# Antibody substitutions against a putative acyl carrier protein

The target is a putative acyl carrier protein (ACP) from Nocardiaceae.

Target sequence: MTAVADAAVAERVRGLIQRMAPDAQATAEDSQRLIEDLGFDSLRLMELTVVLERSFDLPRYRPEQLVGVRRVGEVVTLVTGTLAAEGRA

Starting antibody Fv, numbered sequentially along each chain: VH: QITLKESGPTLVKPTQTLTLTCTFSGFSMSTEGAEVSWIRQPPGKALEWLASIDYDDDTTNNPSLKSRLTVTKDTSKNQVVLTMTNMDPVDTATYYCARLEEYGMFIRYFGIWGQGTLVTVSS VL: DIQMTQSPSSLSTSVGDRVTITCRASQDIHISLAWYQQKPGKAPKLLIYAASTLQSGVASRFSGSGSGTDFTFTISSLQPEDVATYFCQQGSGPVLTFGQGTKLEIK

The two are predicted to dock like this:
Amino acid sequence: MTAVADAAVAERVRGLIQRMAPDAQATAEDSQRLIEDLGFDSLRLMELTVVLERSFDLPRYRPEQLVGVRRVGEVVTLVTGTLAAEGRA
Amino acid sequence: QITLKESGPTLVKPTQTLTLTCTFSGFSMSTEGAEVSWIRQPPGKALEWLASIDYDDDTTNNPSLKSRLTVTKDTSKNQVVLTMTNMDPVDTATYYCARLEEYGMFIRYFGIWGQGTLVTVSS
Amino acid sequence: DIQMTQSPSSLSTSVGDRVTITCRASQDIHISLAWYQQKPGKAPKLLIYAASTLQSGVASRFSGSGSGTDFTFTISSLQPEDVATYFCQQGSGPVLTFGQGTKLEIK
Repeated sequence: MTAVADAAVAERVRGLIQRMAPDAQATAEDSQRLIEDLGFDSLRLMELTVVLERSFDLPRYRPEQLVGVRRVGEVVTLVTGTLAAEGRA
Repeated sequence: QITLKESGPTLVKPTQTLTLTCTFSGFSMSTEGAEVSWIRQPPGKALEWLASIDYDDDTTNNPSLKSRLTVTKDTSKNQVVLTMTNMDPVDTATYYCARLEEYGMFIRYFGIWGQGTLVTVSS
Repeated sequence: DIQMTQSPSSLSTSVGDRVTITCRASQDIHISLAWYQQKPGKAPKLLIYAASTLQSGVASRFSGSGSGTDFTFTISSLQPEDVATYFCQQGSGPVLTFGQGTKLEIK
């Protein structure tokens, strides 16, 4: 995966997170925590996972793949890593 | 096997600051995803979550007590420390530390608890 | 904050009976709900997480169901060692909250 392709994926992921955050004025910076800083709850996080899977045509994430994913940047890394493992980025 | 144990004073006077230490084994706060929480239970009443600290030093405090609570950690000693200012008799409770678990990034629960320590706040 | 309301507050029943305890959340928490058992003088013990997933090492007579706002905890056949207080807990929002508890006794 090239740095340019990773940057495009990262911006799409941040955009999806921003649009799904409860506060329409939220920004989606990599250091922000999904629950504590952006106001996501379990329902919205489950919806975010589904949106990411559909938007990037990914296999369904298993719970063990999501351990430690708490910040915007970690979601970006999850998606870019999945695309790279599938040879798609 | 994972264990946690609370230590600190069992009696404090009103207005004093309570400091409790959670010492644990079987995991490290350097491990990605590790998070330890403080929870209290007044006699005969419901459990109340107080605060959490994770492997990355991010803290979350219950807003109802936010200005009174500080949580810190010492990863090399396997310790998490709760500081609670301006104690009042209504803060009399058993204080627990527990490991906060996560299933699939959106389901959070307390898998392993310390034995608890009773703190009485009395003149 | 998400308020958790348990029912009943206490229950007295016989060994072998089916026990049902309910928990209602003040807003949709999907399946982010756990059940704990607490015996006098002891820390809570996790029984169920994700509304219905049994914690490793927990007896199969314990079960949970529900999603959204309404959740049920069941003991299929009460045993003497099940005398305890039972709590639900939601993990959906940034503030983690517990139900007030249900005290279970053998009559």

All structures here are computer models, and all binding effects are predicted from them rather than measured.

## Design 1: heavy-chain Glu35Asp + Met105Ser

Heavy-chain Glu35 in CDR-H1 forms a salt bridge with target Arg70 but lies near the like-charged Glu36. Heavy-chain Met105 in CDR-H3 rests against target Leu45, Leu66 and Val69. What happens when both are shortened?

Prediction: Binding is essentially unchanged, and the starting design stays. Asp35 keeps the salt bridge, while Ser105 only grazes target Leu45, suggesting that methionine's hydrophobic contacts add little here.

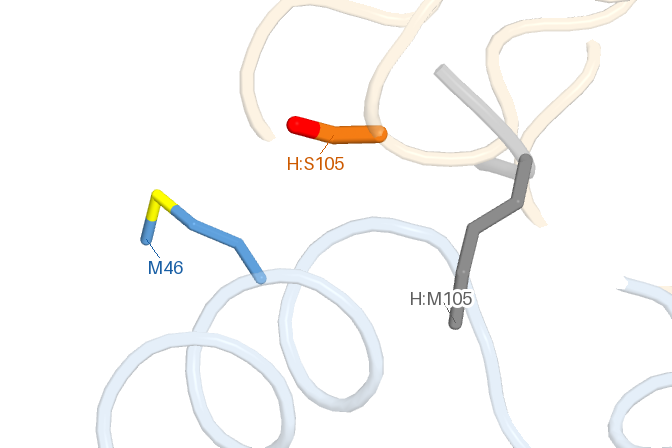
Heavy-chain Met105Ser near target Met46, with the old binder overlaid on the new pose (old side chain gray, new orange, target blue). Here and below, any dashes link polar atoms that lie close in one sampled model; the text goes by what most predictions agree on, which may be fewer bonds.

## Design 2: heavy-chain Tyr103Leu + Phe106Met

In CDR-H3, Tyr103 leans on target Pro63. Heavy-chain Phe106 covers target Ser42, Leu45, Met46 and Leu66, and its backbone hydrogen-bonds to Ser42. Can nonaromatic hydrophobic residues replace both rings?

Prediction: The design ranks far worse and is dropped. It has no reliable modelled pose, so contacts cannot explain the loss.

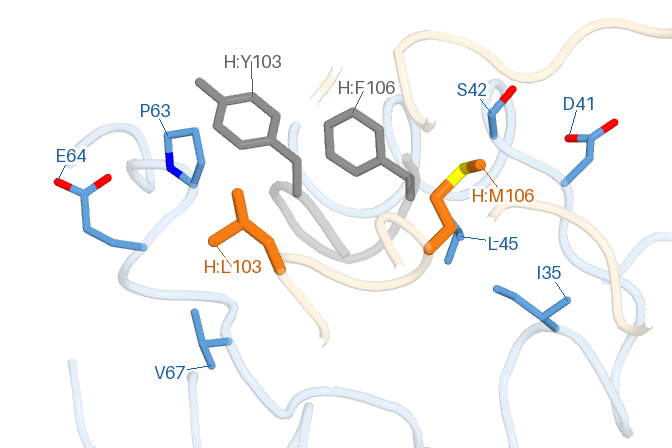
Heavy-chain Tyr103Leu + Phe106Met with target Ser42, Leu45 and Pro63.

## Design 3: heavy-chain Phe106Leu + light-chain Ser92Arg

Heavy-chain Phe106 lies on the target's hydrophobic patch around Leu45, while light-chain Ser92 in CDR-L3 hydrogen-bonds to the backbone of target Ser42. How do leucine and a long, positive arginine fare?

Prediction: Predicted affinity is much lower, and neither is kept. The binding arrangement is uncertain; losing the ring, crowding target Ser42 or both could be responsible.

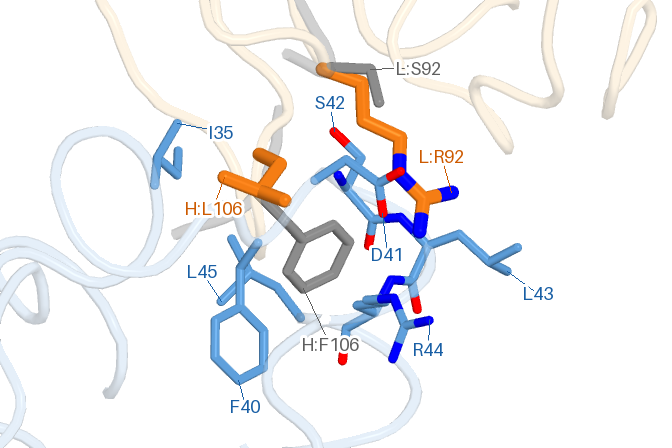
Heavy-chain Phe106Leu + light-chain Ser92Arg, overlaid on the earlier pose, with target Asp41, Ser42 and Leu45.

## Design 4: heavy-chain Phe106Val + light-chain Ser32Ile

Target Ser42 touches heavy-chain Phe106 and hydrogen-bonds with light-chain Ser32 in CDR-L1. What if both antibody residues become branched and nonpolar?

Prediction: The pair is predicted to impair binding severely, so the starting design remains. No dependable pose emerges. This is the third large loss involving removal of Phe106, which hints that its ring matters, although each design has a second substitution.

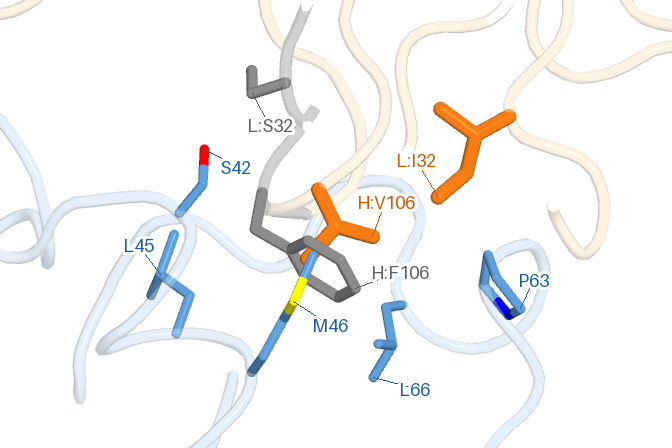
Heavy-chain Phe106Val + light-chain Ser32Ile with target Ser42, Leu45, Met46 and Leu66.

## Design 5: heavy-chain Asp54Gln + Gly104Phe

Asp54 in CDR-H2 forms a salt bridge with target Arg70, and Gly104 in CDR-H3 brushes target Pro63 and Leu66. What follows from removing a charge and adding a ring?

Prediction: This design ranks far worse and is set aside. Its pose is too uncertain to show why, though lost charge pairing or reduced loop flexibility is plausible.

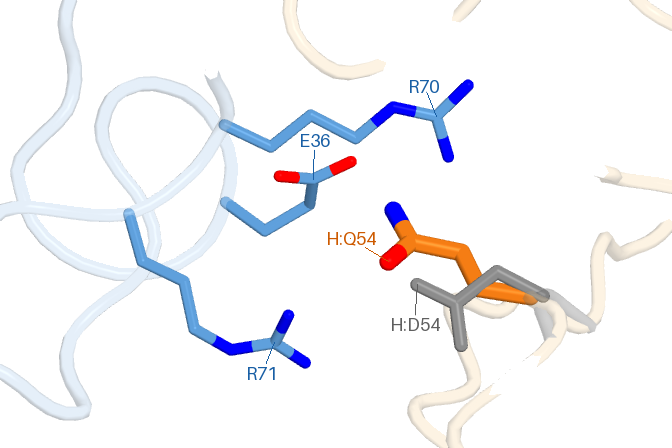
Heavy-chain Asp54Gln, overlaid on the earlier pose, with target Glu36, Arg70 and Arg71.

## Design 6: heavy-chain Glu35Arg + Phe106Trp

Heavy-chain Glu35 sits near both target Glu36 and Arg70, and heavy-chain Phe106 covers the hydrophobic patch. What do a reversed charge and a larger ring do?

Prediction: Predicted binding is improved, making this the best design so far. Arg35 forms a salt bridge with target Glu36 and lies against Arg70 despite their like charges. Trp106 contacts target Ile35, Leu45, Met46, Thr49 and Leu66, keeps the bond to Ser42 and adds one to the backbone of Val69. Heavy-chain Met105 trades its three hydrophobic partners for target Met46. Tryptophan's broad ring and hydrogen-bond donor may suit the patch, but either substitution could contribute.

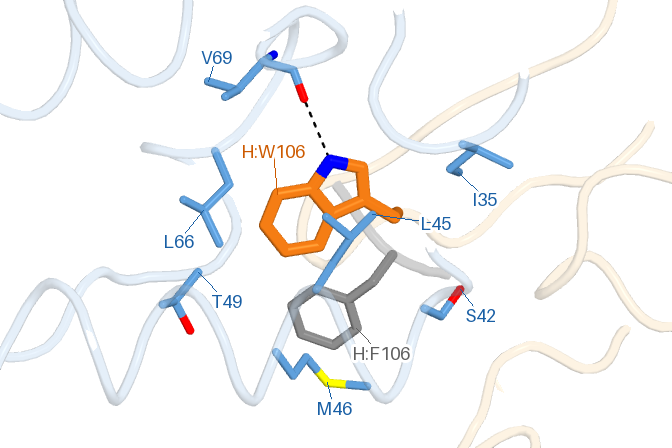
Heavy-chain Phe106Trp with target Ile35, Leu45, Met46, Thr49, Leu66 and Val69.

## Design 7: light-chain Ser92Lys + Pro94Arg

In CDR-L3, Ser92 bonds to the backbone of target Ser42, and Pro94 rests on target Ile35. With the target's acidic Glu36 and Asp41 nearby, how do two positive charges fare?

Prediction: Predicted binding is sharply reduced, and Design 6 stays. Without a trustworthy pose the cause is unclear, but nearby acids do not guarantee a benefit from basic residues.

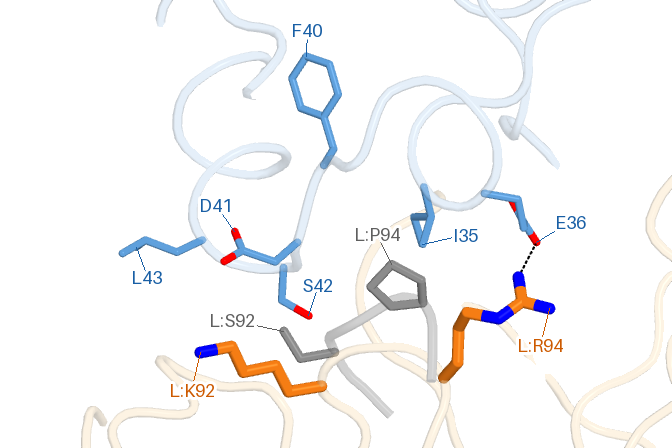
Light-chain Ser92Lys + Pro94Arg with target Ile35, Glu36, Asp41 and Ser42.

## Design 8: heavy-chain Gly33Trp + Trp106Ile

Gly33 in CDR-H1 skims target Arg70, while heavy-chain Trp106 spans the hydrophobic patch. What if one loop gains a tryptophan as the other loses one?

Prediction: The design ranks worse than Design 6 and is discarded. Trp33 meets target Gly68. Ile106 holds target Ser42, Leu45 and Met46 but loses Ile35, Thr49, Leu66 and the bond to Val69. Heavy-chain Met105 returns to target Leu66 and Val69, perhaps an inadequate replacement for an aromatic ring.

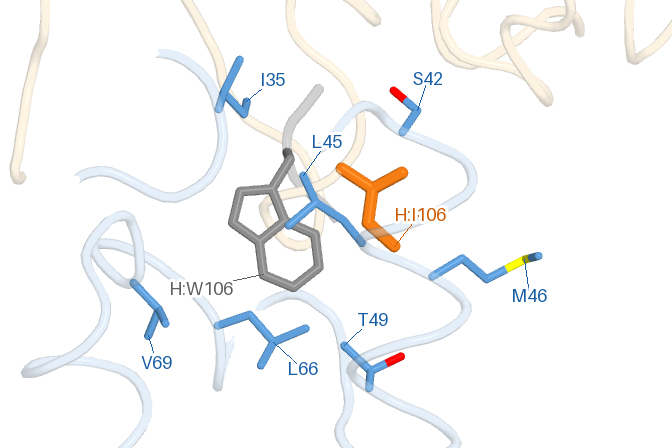
Heavy-chain Trp106Ile with target Ser42, Leu45, Met46, Thr49, Leu66 and Val69.

## Design 9: heavy-chain Asp56Glu + Tyr103Phe

Asp56 in CDR-H2 pairs with target Arg71, and heavy-chain Tyr103 touches target Pro63. Do two conservative substitutions matter?

Prediction: The ranking is about the same, leaving Design 6 in place. Glu56 preserves the salt bridge, and Phe103 makes no consistent contact. Charge seems to matter more than length at position 56, and the Pro63 contact appears minor.

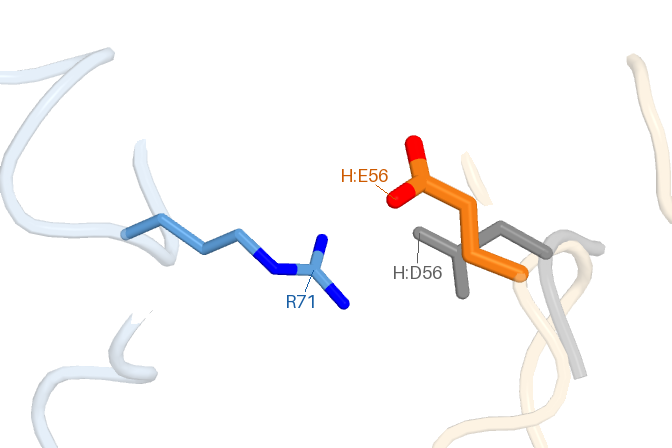
Heavy-chain Asp56Glu with target Arg71.

## Design 10: heavy-chain Gly104Ile + light-chain Ser92Asp

Heavy-chain Gly104 lightly touches target Pro63, Leu66 and Val67, while light-chain Ser92 bonds to target Ser42. What comes of adding bulk to one and negative charge to the other?

Prediction: Predicted affinity is lower, so Design 6 remains. Ile104 meets target Pro63, and heavy-chain Trp106 loses target Ile35. Asp92 still hydrogen-bonds to target Ser42, but loses the backbone-to-backbone bond and sits near target Asp41. Repulsion and altered backbone geometry may contribute, though the substitutions' effects cannot be separated.

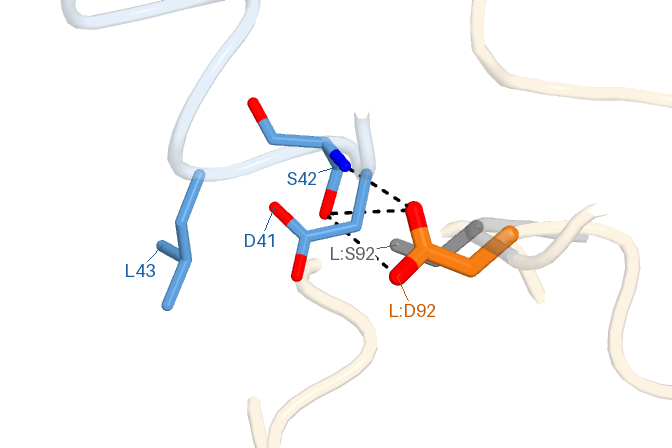
Light-chain Ser92Asp with target Asp41, Ser42 and Leu43.

## Design 11: heavy-chain Arg35Thr

Heavy-chain Arg35 pairs with target Glu36 and lies against Arg70. What does a small, neutral residue do here?

Prediction: Predicted binding is about unchanged, and arginine is retained. Thr35 scarcely reaches target Arg70 and loses the salt bridge, while heavy-chain Asp56 loses its own to target Arg71. Arginine thus seems dispensable, pointing indirectly to Trp106 in Design 6, although removing Glu35 may also have helped.

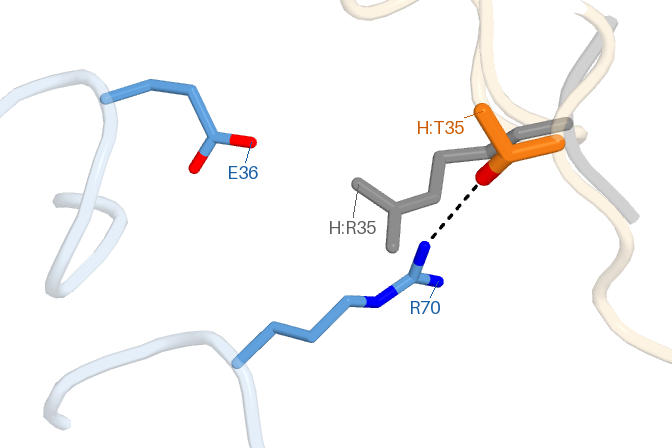
Heavy-chain Arg35Thr with target Glu36 and Arg70.

## Design 12: light-chain Ser92Lys + Gly93Asp

Light-chain Ser92 bonds to target Ser42, and its neighbour Gly93 grazes target Ile35 and Asp41. How does CDR-L3 respond to adjacent opposite charges?

Prediction: It ranks far worse than Design 6 and is dropped. No pose is reliable enough to interpret. All four designs replacing Ser92 lose ground, suggesting a need for a small, neutral residue, though none changes it alone.

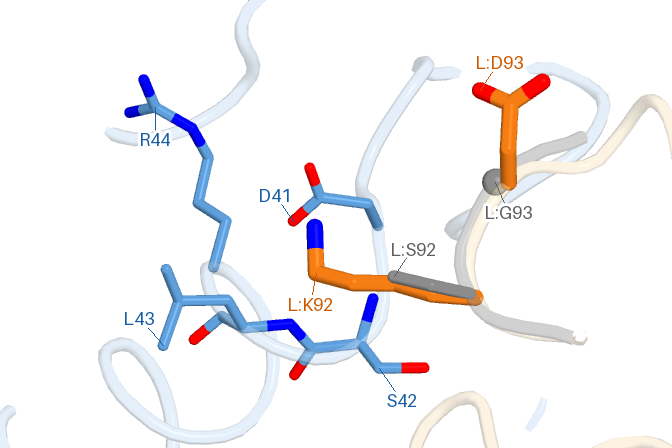
Light-chain Ser92Lys + Gly93Asp, overlaid on the earlier pose, with target Asp41, Ser42, Leu43 and Arg44.

## Design 13: light-chain Pro94Ala

Light-chain Pro94 sits against target Ile35. What happens when its rigid ring gives way to a methyl group?

Prediction: The substitution is predicted to improve binding and joins the best design so far. Ala94 contacts target Glu36 instead, and heavy-chain Glu102 stops packing against target Arg70. These contacts do not readily explain the gain; a less constrained loop may settle more comfortably.

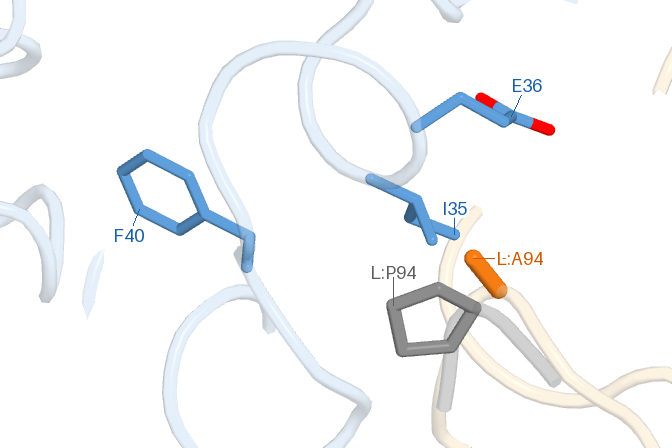
Light-chain Pro94Ala with target Ile35, Glu36 and Phe40.

## Design 14: heavy-chain Gly33Glu + Gly104Arg

Heavy-chain Gly33 just reaches target Arg70, and heavy-chain Gly104 skirts target Pro63, Leu66 and Val67. What do charged side chains change?

Prediction: Predicted affinity is similar, so Design 13 stays. Glu33 finds no steady partner, while Arg104 takes over target Pro63 from heavy-chain Tyr103. Light-chain Gln27 gains a hydrogen bond to target Asp41, and heavy-chain Trp106 loses its bond to target Ser42. These exchanges may cancel out.

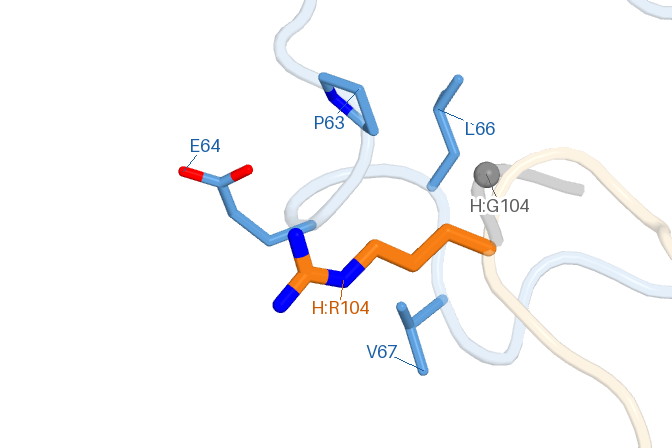
Heavy-chain Gly104Arg with target Pro63, Glu64, Leu66 and Val67.

## Design 15: heavy-chain Met105Trp + Trp106Thr

In the best design so far, heavy-chain Met105 touches target Leu66 and Val69, while heavy-chain Trp106 covers target Ser42, Leu45, Met46, Thr49 and Leu66. What if the tryptophan moves back one position?

Prediction: The design ranks better, and both substitutions are carried forward. Trp105 nestles among target Leu34, Leu45, Leu48, Thr49, Leu66, Val69 and Val75, hydrogen-bonding to Thr49 and the backbone of Leu45. Thr106 still touches target Ser42 and Leu45 and keeps the backbone bond to Ser42, although light-chain Ser32 loses its bond there. The ring probably reaches deeper between the target's helices from position 105, making a smaller neighbour acceptable.

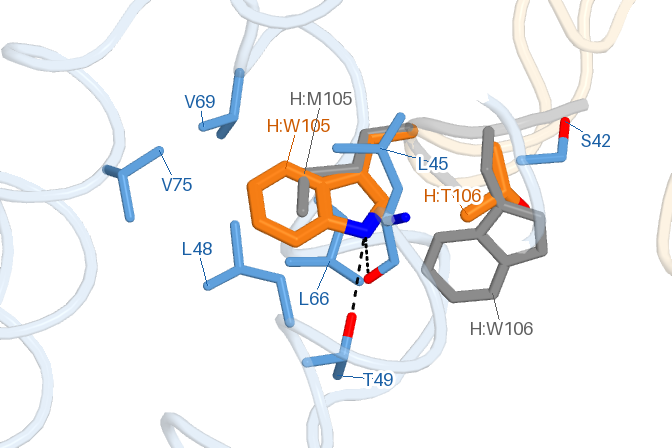
Heavy-chain Met105Trp + Trp106Thr with target Ser42, Leu45, Leu48, Thr49, Leu66, Val69 and Val75.

## Design 16: heavy-chain Glu32Arg + Thr106Trp

Glu32 in CDR-H1 lies near the target's like-charged Glu74, and heavy-chain Thr106 contacts target Ser42 and Leu45. What do a charge reversal and a second tryptophan bring?

Prediction: Predicted binding is roughly unchanged, and neither is adopted. Arg32 bonds to the backbone of target Gly68, and Trp106 adds target Met46. Target Arg70 switches its salt bridge from heavy-chain Glu102 to Asp56 and Asp58, while heavy-chain Arg35 loses its bridge to target Glu36. With Trp105 present, a second ring may offer little.

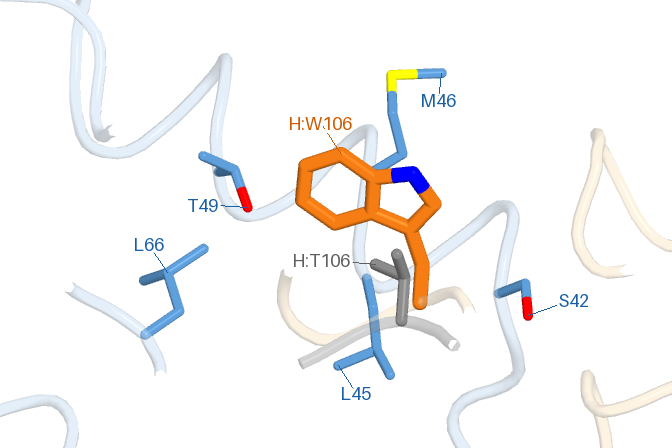
Heavy-chain Thr106Trp with target Ser42, Leu45, Met46, Thr49 and Leu66.

## What this target wants from a binder

The overall best is Design 15, carrying heavy-chain Glu35Arg + Met105Trp + Phe106Thr and light-chain Pro94Ala. It ranks far better than the start, and its interface is predicted with moderate confidence.

Final sequence: VH: QITLKESGPTLVKPTQTLTLTCTFSGFSMSTEGARVSWIRQPPGKALEWLASIDYDDDTTNNPSLKSRLTVTKDTSKNQVVLTMTNMDPVDTATYYCARLEEYGWTIRYFGIWGQGTLVTVSS VL: DIQMTQSPSSLSTSVGDRVTITCRASQDIHISLAWYQQKPGKAPKLLIYAASTLQSGVASRFSGSGSGTDFTFTISSLQPEDVATYFCQQGSGAVLTFGQGTKLEIK

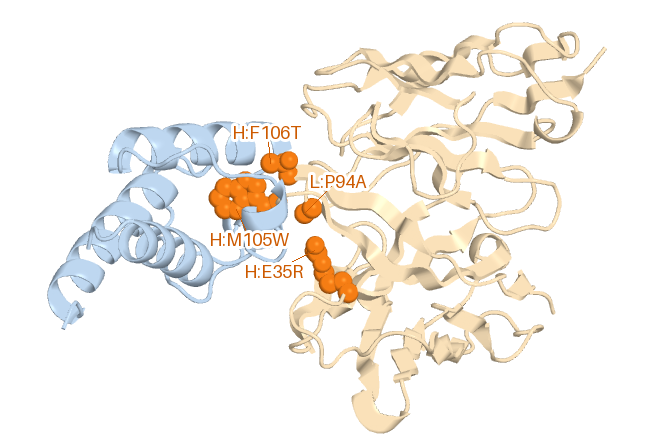
The final complex, with the target pale blue, the antibody pale orange and side chains that differ from the start as orange spheres.

The predictions favor a large aromatic residue in CDR-H3 against the target's hydrophobic patch around Leu45, Leu66 and Val69. Tryptophan at heavy-chain 105 with threonine at 106 ranks best. Without Trp105, every design lacking a ring at 106 ranks worse.

In the light chain, they favor alanine over proline at 94 and keeping Ser92, which joins the backbone of heavy-chain 106 in hydrogen-bonding to target Ser42. Charged residues at light-chain 92 look best avoided, although that evidence comes from paired substitutions.

Around this core, acidic heavy-chain Asp56, Asp58 and Glu102 complement the target's Arg33, Arg70 and Arg71, while heavy-chain 35 tolerates varied side chains. Heavy-chain 33, 103 and 104 give mixed results, and replacing heavy-chain Asp54 or light-chain Ser32 calls for caution, since each accompanies a large predicted loss. Overall, the predictions favor one well-placed ring and preserved backbone hydrogen bonds over added charge or bulk.